The target is a DUF4325 domain-containing protein from Alphaproteobacteria, possibly a single domain of it: MIQYPMLANPAGSTTLAGSAMGRQMLAQLIEKTMPVSEPTLAFLDFAKVDIATGSFLREAVMGFRDFCRNAAGMIYPVVANANATIEEELATYLRGRNDAIWACTLDTDGTTTDPHILGELDSGQMNTIQLIAAHYPISAPDLAKLRPDDKIGTTAWNNRLATLSAKGMLKEVRHGKAKLFSPVMEAI

The starting binder is a nanobody (VHH): QVQLVESGGGLVQPGGSLRLSCAASGFDLEFFKLYWVRQAPGKGPEWLSHMQGLSDDKKYTDSVKGRFTISRDNAKNTLYLQMNSLKPDDTAVYYCVAKNFLFRDLIYWGQGTQVTVSS

Co-folded model of the target and the binder:
């Protein structure tokens, strides 16, 4: 796992505010990020951060998610240890954009608890990620077999899974010739 | 439009039975954790029972265990509460609640149905 503290100096200000600070954090996250050989969670750790503004969260958190999806495809960012106010700020931004990110509590020993999703997606995508979370690892053909009454074929399942993967909500796991999907965090 | 609509409440004598229904529209109960909650006059809400939409696991608070049974019918998109051996202390407004497993803020409440247990 990878852990990135969002608060560089705990003795200083505990407020992360504005687009300029967010872009500076994003640049630091990109600079620290090294290639990995297997799917790896990167925890953006908000421990001791009291306030993070929407513009900071957009640039730093969602900016880093987009960087990973486009340029570091085995790295999956997760928001860790954000207080309720920070989570609501990020969730509000994401709901306005049909977007989502995984969040959790990360202990000092690397144990994760309370995995959950911030934001909102359309109902088909929300239902799909919940099915994956209950039956992972699973392929699109096997999901079609699991859900014959939904009347959704393998191609349509593949499209839903690809959309979720592009948002960093699912990780792809190779198993022979099959593409298998799992949730970024195990929550069910 | 997303809706939860409770029905089946009413006046019943002590020792009697009622079956509450909660019909969902605009979303599938299968992908939610499902609850029955009651609120008696002048008291805080009491979370009585829940079940998961993807499994048959059921939980009950001690005050209703053995008397109340939660169940669902996914084909009818409806949640049920069978209430037996009713007591005057069961008098309350009963609500169904649906919480998404993963999306923290996705929570739906019904409007409630009155249950009155009295001679």
């Amino acid at each position: 796992m990878i852990q990135y503290p969002m608060l560089a100096n705990p003795a200083g200000s505990t407020t992360l505010a504005g687009s300029a600070m967010g872009r500076q954090m994003l640049a630091q996250l990109i600079e620290k990020t090294m290639p990995v050989s297997e799917p790896t969670l990167a925890f953006l750790d908000f421990a001791k951060v009291d306030i993070a503004t929407g513009s900071f969260l957009r640039e730093a958190v969602m900016g880093f998610r987009d960087f990973c999806r486009n340029a570091a495809g085995m790295i999956y960012p997760v928001v860790a240890n954000a207080n309720a106010t920070i989570e609501e700020e990020l969730a509000t931004y994401l709901r306005g954009r049909n977007d989502a990110i995984w969040a959790c509590t990360l202990d000092t020993d690397g144990t994760t608890t309370d995995p959950h999703i911030l934001g909102e997606l359309d109902s088909g995508q929300m239902n799909t990620i919940q099915l994956i979370a209950a039956h992972y690892p699973i392929s699109a053909p096997d999901l079609a077999k699991l859900r014959p009454d939904d009347k959704i074929g393998t191609t349509a399942w593949n499209n839903r899974l690809a959309t979720l993967s592009a948002k960093g909500m699912l990780k792809e796991v190779r198993h022979g010739k099959a593409k298998l999907f799992s949730p970024v965090m195990e929550a069910i | 439009q997303v809706q939860l609509v409770e029905s089946g409440g009413g006046l019943v004598q002590p020792g009697g039975s009622l079956r509450l229904s909660c019909a969902a529209s605009g979303f599938d109960l299968e992908f939610f954790k499902l609850y029955w909650v009651r609120q008696a006059p002048g008291k805080g809400p009491e979370w009585l029972s829940h079940m998961q939409g993807l499994s048959d696991d059921k939980k009950y608070t001690d005050s209703v265990k053995g008397r109340f049974t939660i169940s669902r019918d996914n084909a009818k998109n409806t949640l049920y509460l069978q209430m037996n051996s009713l007591k005057p202390d069961d008098t309350a407004v009963y609500y169904c609640v649906a919480k998404n497993f993963l999306f923290r803020d996705l929570i739906y409440w019904g409007q409630g149905t009155q249950v009155t247990v009295s001679s």

The site on the target spans helical residues, including Met126, Asn127, Ile129, Gln130 and Leu131, strand residues Trp102, His116 and Ile117, and neighbouring loops. The nanobody meets it mainly through CDR3, with further contacts from CDR1. Residues are numbered sequentially along each chain, not by an antibody scheme. Every structure here, and every gain, loss or lack of change, is computed rather than measured. Each mutant is compared with the parent sequence, the best design up to that point.

## Mutant 1

What does L54V do in CDR2? It makes no appreciable predicted difference, and the parent sequence stays. The binder's Leu54 only grazes target Ala134, while valine rests against target Ile188. In CDR1, Asp28 takes over from Glu30 in a salt bridge to target Arg147. These exchanges appear to cancel out.

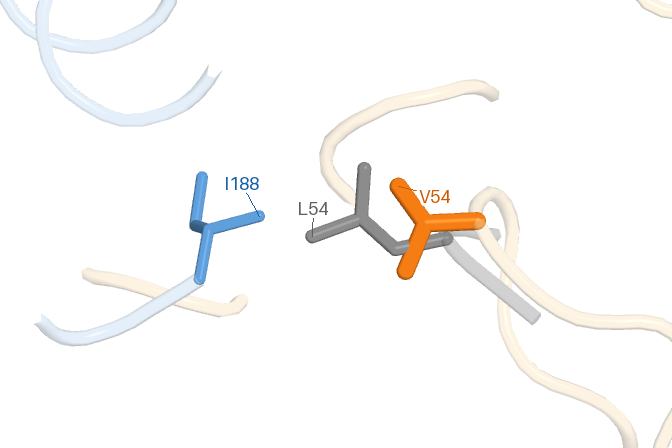
L54V near target Ile188, with the old binder overlaid on the new pose; the old side chain is gray, the new one orange and target residues blue. Throughout, dashed lines are the polar contacts of just the one model drawn; only those that persist from model to model count as bonds in the text.

## Mutant 2

How does F31Q+R104N fare? The predicted loss is large, and no reliable binding arrangement emerges. In the parent sequence, CDR1's Phe31 lies against target Asn127, Gln130 and Leu131. CDR3's Arg104 forms salt bridges with target Glu87 and Asp114 and hydrogen bonds to His116. An aromatic face and a positive charge disappear together, so neither can be singled out.

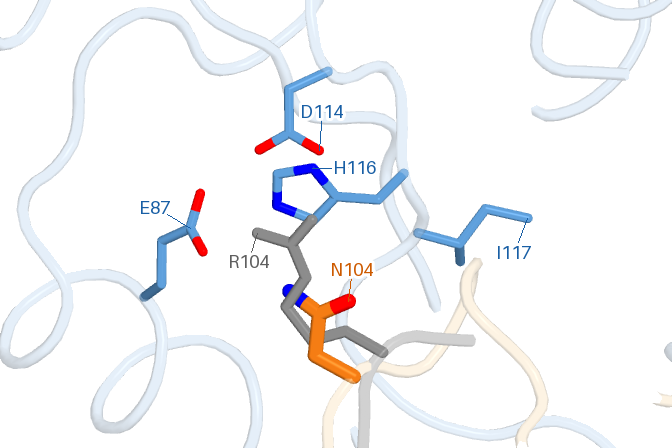
R104N, overlaid on the earlier pose, with target Glu87, Asp114, His116 and Ile117.

## Mutant 3

What happens with F31I alone? It brings a large predicted loss, leaving the model unsure where the binder sits. Isoleucine is hydrophobic but branched, and probably cannot reproduce the broad, flat contact that phenylalanine makes with the target helix.

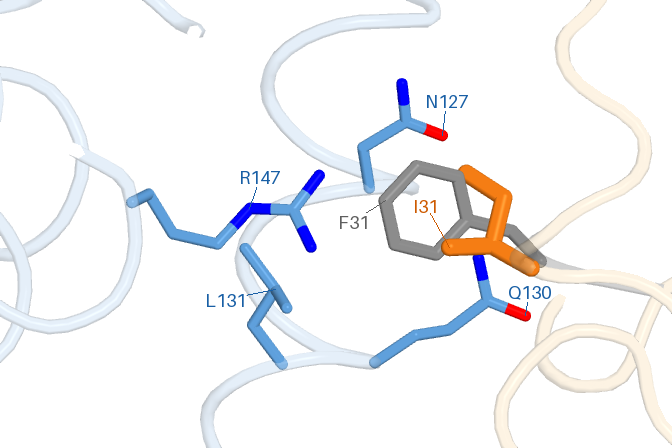
F31I, overlaid on the earlier pose, with target Asn127, Gln130, Leu131 and Arg147.

## Mutant 4

What follows from F103T+R104H in CDR3? A large loss is predicted, with no dependable docking. The binder's Phe103 normally nestles among target Ile117, Gly119, Glu120, Leu121, Met126 and Ile129. Threonine offers far less nonpolar surface, and histidine at 104 lacks arginine's reach and steady charge. Either could be responsible.

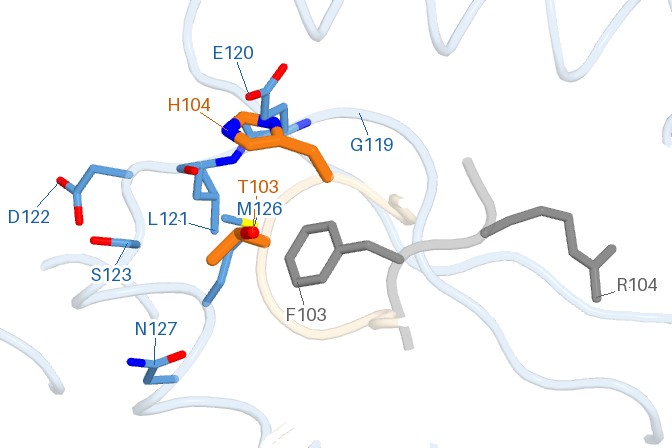
F103T+R104H, overlaid on the earlier pose, with target Gly119 through Ser123, Met126 and Asn127.

## Mutant 5

Where does L102T+F103L lead? It leads to a large predicted loss and an uncertain placement. The binder's Leu102 ordinarily touches target Trp102, Ile117, Ile129, Gln130 and Ile188, and its backbone hydrogen bonds to that of Ile117. Both replacements shrink side chains, plausibly leaving this largely hydrophobic surface underfilled, though their effects cannot be separated.

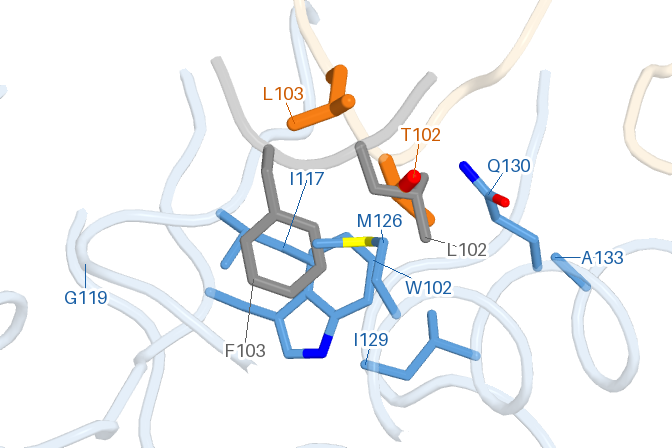
L102T+F103L with target Trp102, Ile117, Met126, Ile129 and Gln130.

## Mutant 6

How does the site respond to L102Y? The result is a large predicted loss, without a trustworthy complex. Tyrosine is longer, more rigid and tipped with a hydroxyl, so it may not fit the space leucine occupies beside target Trp102 and Ile117.

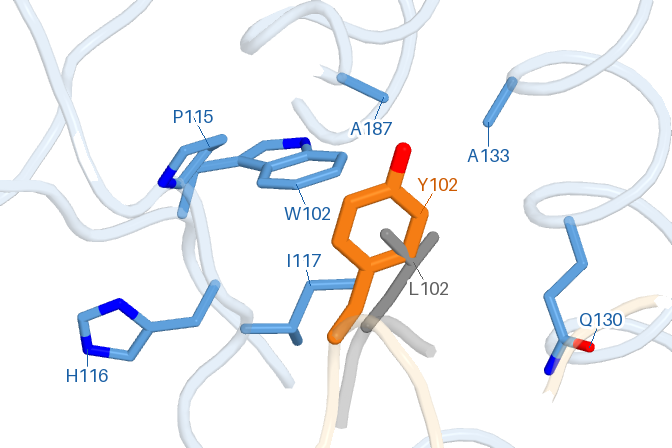
L102Y with target Trp102, His116, Ile117, Gln130 and Ala133.

## Mutant 7

What comes of F101L+L106I in CDR3? The pair gives a predicted gain and becomes the parent sequence. Binder position 101 still touches target Ile188, and 106 still touches Met126. Elsewhere, binder Leu54 and Leu102 pick up target Ala134 and Ala133, while a few contacts lapse, including the bridge from Glu30 to target Arg147. The loop may settle more comfortably, but neither replacement can take the credit alone.

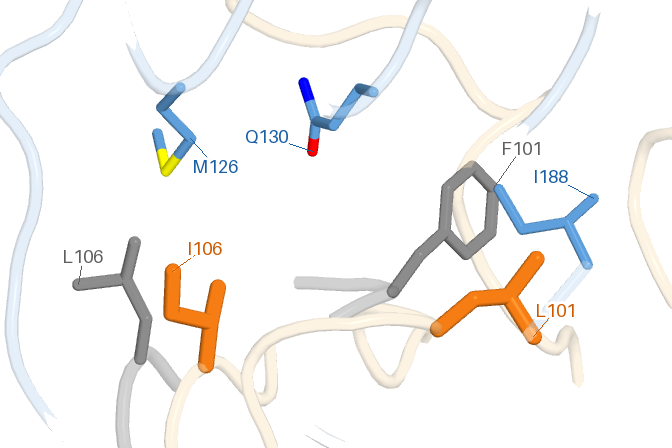
F101L+L106I with target Met126, Gln130 and Ile188.

## Mutant 8

What does L101P do at the newly changed position? It yields a predicted gain and is carried forward. Proline lies against target Gln130, where leucine touched Ile188. The binder's Glu30 recovers its bridge to target Arg147, and Phe31 regains Asn127 and adds a backbone hydrogen bond to Gln130, although binder Asn100 loses its own bond there. Proline restricts the backbone, which may hold CDR3 in a suitable shape.

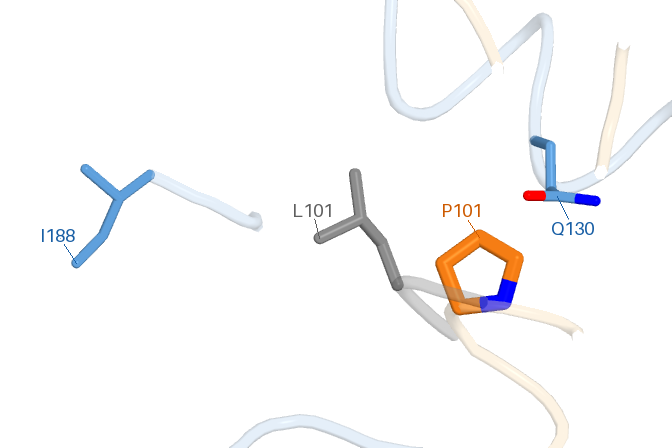
L101P with target Gln130 and Ile188.

## Mutant 9

How does F31T compare? It registers a large predicted loss. Threonine keeps the backbone bond to target Gln130, adds another hydrogen bond there and still touches Leu131, but misses Asn127. The binder's Pro101 and Phe103 also lose touch with target Gln130 and Ile129, respectively. The new polar contacts, here and elsewhere, apparently cannot make up for the ring.

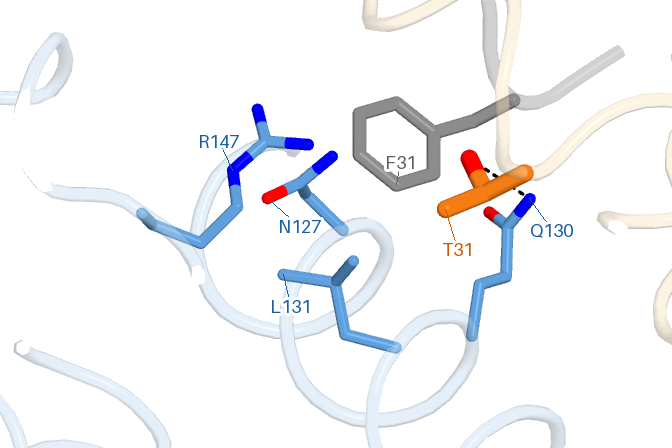
F31T with target Asn127, Gln130, Leu131 and Arg147.

## Mutant 10

What is the effect of F103Y, which adds one hydroxyl? The predicted loss is large. Tyrosine hydrogen bonds to the backbone of target Leu121 and keeps Ile117 and Met126, but no longer packs against Glu120, Leu121 or Ile129. Accommodating the hydroxyl seems to pull the ring from its snug seat.

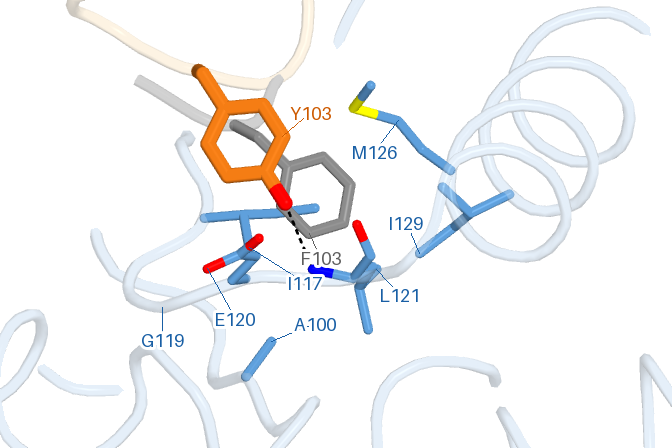
F103Y with target Ile117, Glu120, Leu121, Met126 and Ile129.

## Mutant 11

And what about F31R? This mutant shows a large predicted loss and cannot be placed with confidence. Arginine trades the ring for a flexible, positive side chain near target Arg147. Repulsion may contribute, but uncharged replacements also lose here, making the missing ring the likelier common cause.

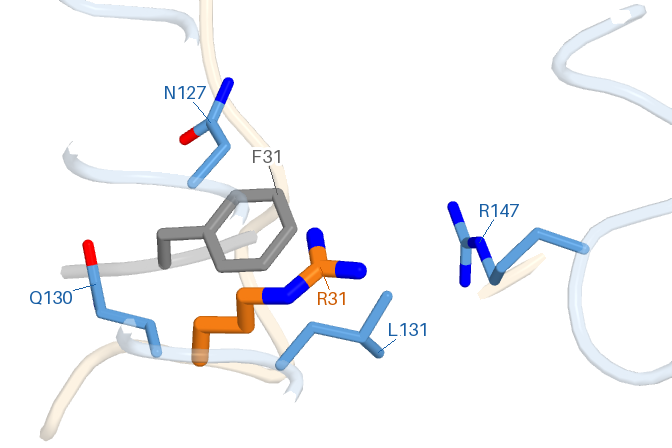
F31R with target Asn127, Gln130, Leu131 and Arg147.

## Mutant 12

How does D28E+L54V turn out? It produces a large predicted loss. Binder position 28 swaps a hydrogen bond to target Asn127 for a salt bridge to Arg147, while binder Glu30 loses that same bridge. Val54 has no lasting contact, and binder Phe31 and Pro101 each give up a packing partner. L54V was neutral earlier, which casts suspicion on D28E, but the parent sequence has since changed.

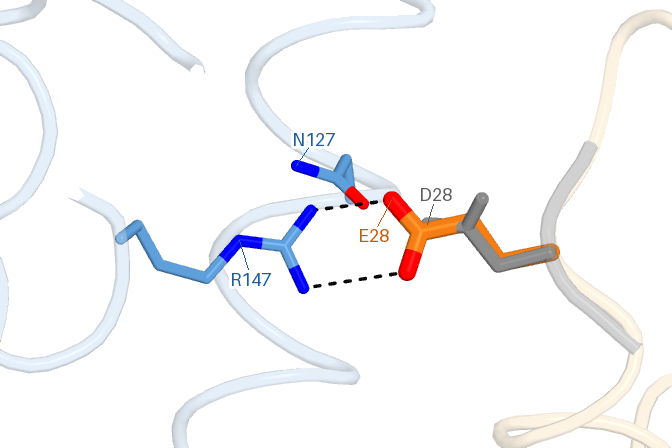
D28E with target Asn127 and Arg147, the old binder overlaid on the new pose.

## Mutant 13

What does N100D change in CDR3? The prediction is a large loss. Both side chains only brush target Met126 and Gln130, but binder Leu102 now loses target Gln130 and Phe103 loses Ile129. Direct contacts explain little; a negative charge without a partner may unsettle the loop.

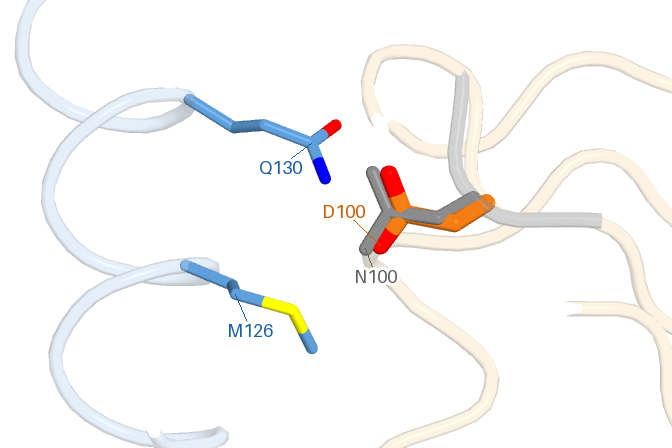
N100D with target Met126 and Gln130.

## Mutant 14

What happens with D105A in CDR3? The prediction is essentially unchanged, so the parent sequence stands. The binder's Asp105 bridges to target Arg95 but also sits near the like-charged Glu88. Alanine removes both attraction and repulsion, which may roughly balance, and binder Asn100 regains its hydrogen bond to target Gln130.

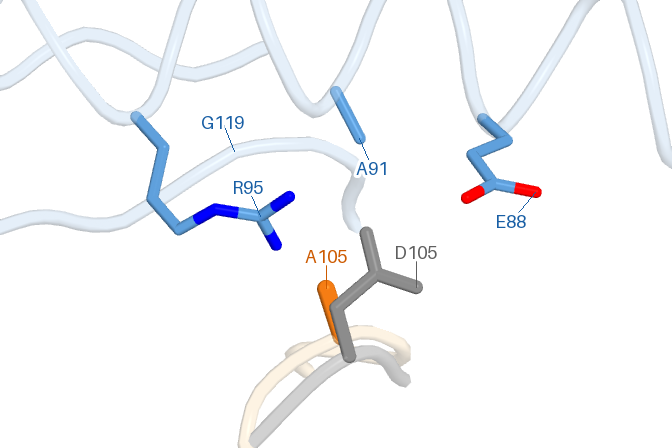
D105A with target Glu88, Ala91, Arg95 and Gly119.

## Mutant 15

How does D105G compare at the same position? It brings a predicted gain and becomes the parent sequence. Like alanine, glycine only skims target Arg95 and restores the bond from binder Asn100 to target Gln130; binder Leu102 meanwhile loses target Trp102. Contacts do not explain the advantage over alanine, though glycine's backbone freedom may ease the loop's turn.

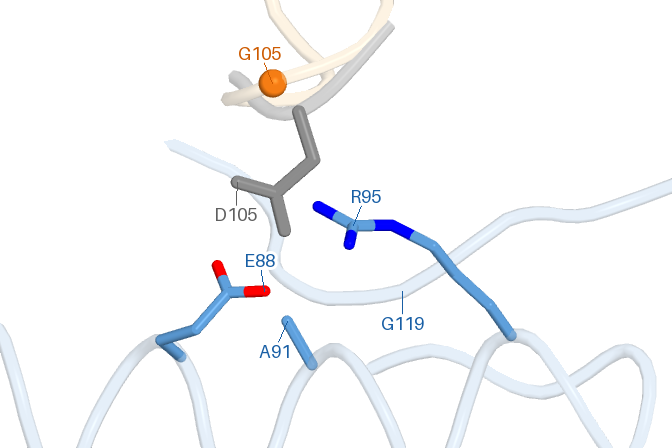
D105G with target Glu88, Ala91, Arg95 and Gly119.

## Mutant 16

What results from E30Q+R104N? A large predicted loss follows, with no convincing bound arrangement. The replacements remove the charges behind two salt bridges, from binder Glu30 to target Arg147 and from binder Arg104 to target Asp114. Their shares of the loss are unresolved.

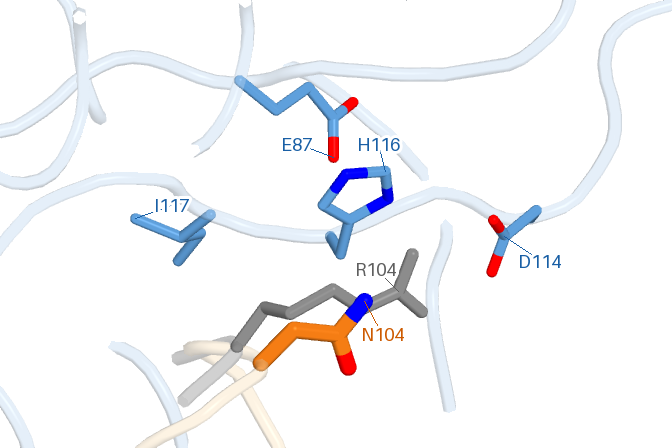
R104N, overlaid on the earlier pose, with target Glu87, Asp114, His116 and Ile117.

## Mutant 17

What does R104Q do by itself? It causes a large predicted loss, and the binder shifts on the target. Glutamine only grazes target Asp114 and Ala187. Gone are arginine's salt bridge to Asp114, its hydrogen bond and packing with His116, and its backbone pairing with Ile117. A long, positive side chain appears to hold this stretch of CDR3 in place.

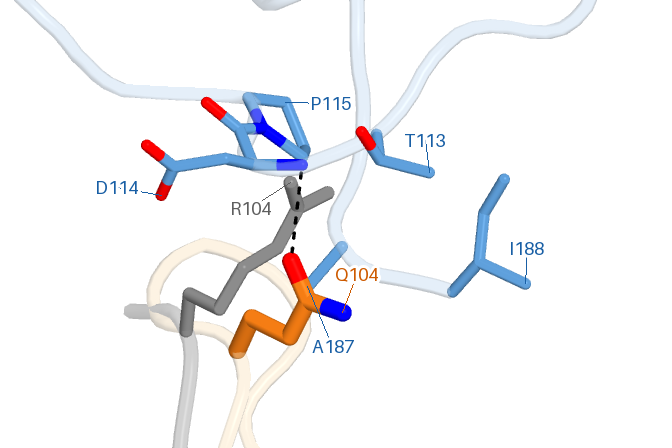
R104Q with target Asp114, Pro115, Ala187 and Ile188, the old binder overlaid on the new pose.

## The resulting design

The best design overall is mutant 15, which carries F101P+D105G+L106I. It shows a large predicted gain over the start and a confidently modelled interface.

Its sequence is: QVQLVESGGGLVQPGGSLRLSCAASGFDLEFFKLYWVRQAPGKGPEWLSHMQGLSDDKKYTDSVKGRFTISRDNAKNTLYLQMNSLKPDDTAVYYCVAKNPLFRGIIYWGQGTQVTVSS

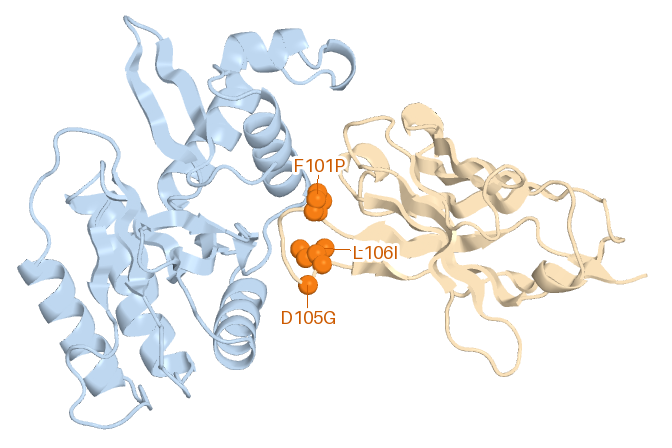
The final complex, with the target pale blue, the binder pale orange and side chains that differ from the start as orange spheres.

What, then, does this target want from a binder? The predictions favor a closely fitted hydrophobic pair in CDR3: Leu102 against target Ile117, Gln130 and Ile188, and Phe103 among Ile117, Leu121, Met126 and Ile129. Beside them, they favor the binder's Arg104, which engages target Asp114 and His116 while its backbone, like Leu102's, pairs with Ile117. In CDR1 they favor Phe31 against the target helix at Asn127, Gln130 and Leu131.

The predicted gains come from around these anchors: proline at binder position 101 and glycine at 105, probably through loop shape, with isoleucine at 106 retained but never tested alone. The predictions argue against giving up the ring at binder position 31, placing tyrosine at 102 or 103, neutralizing 104 or making 100 acidic. At these anchors, an extra hydrogen bond does not appear to repay lost packing.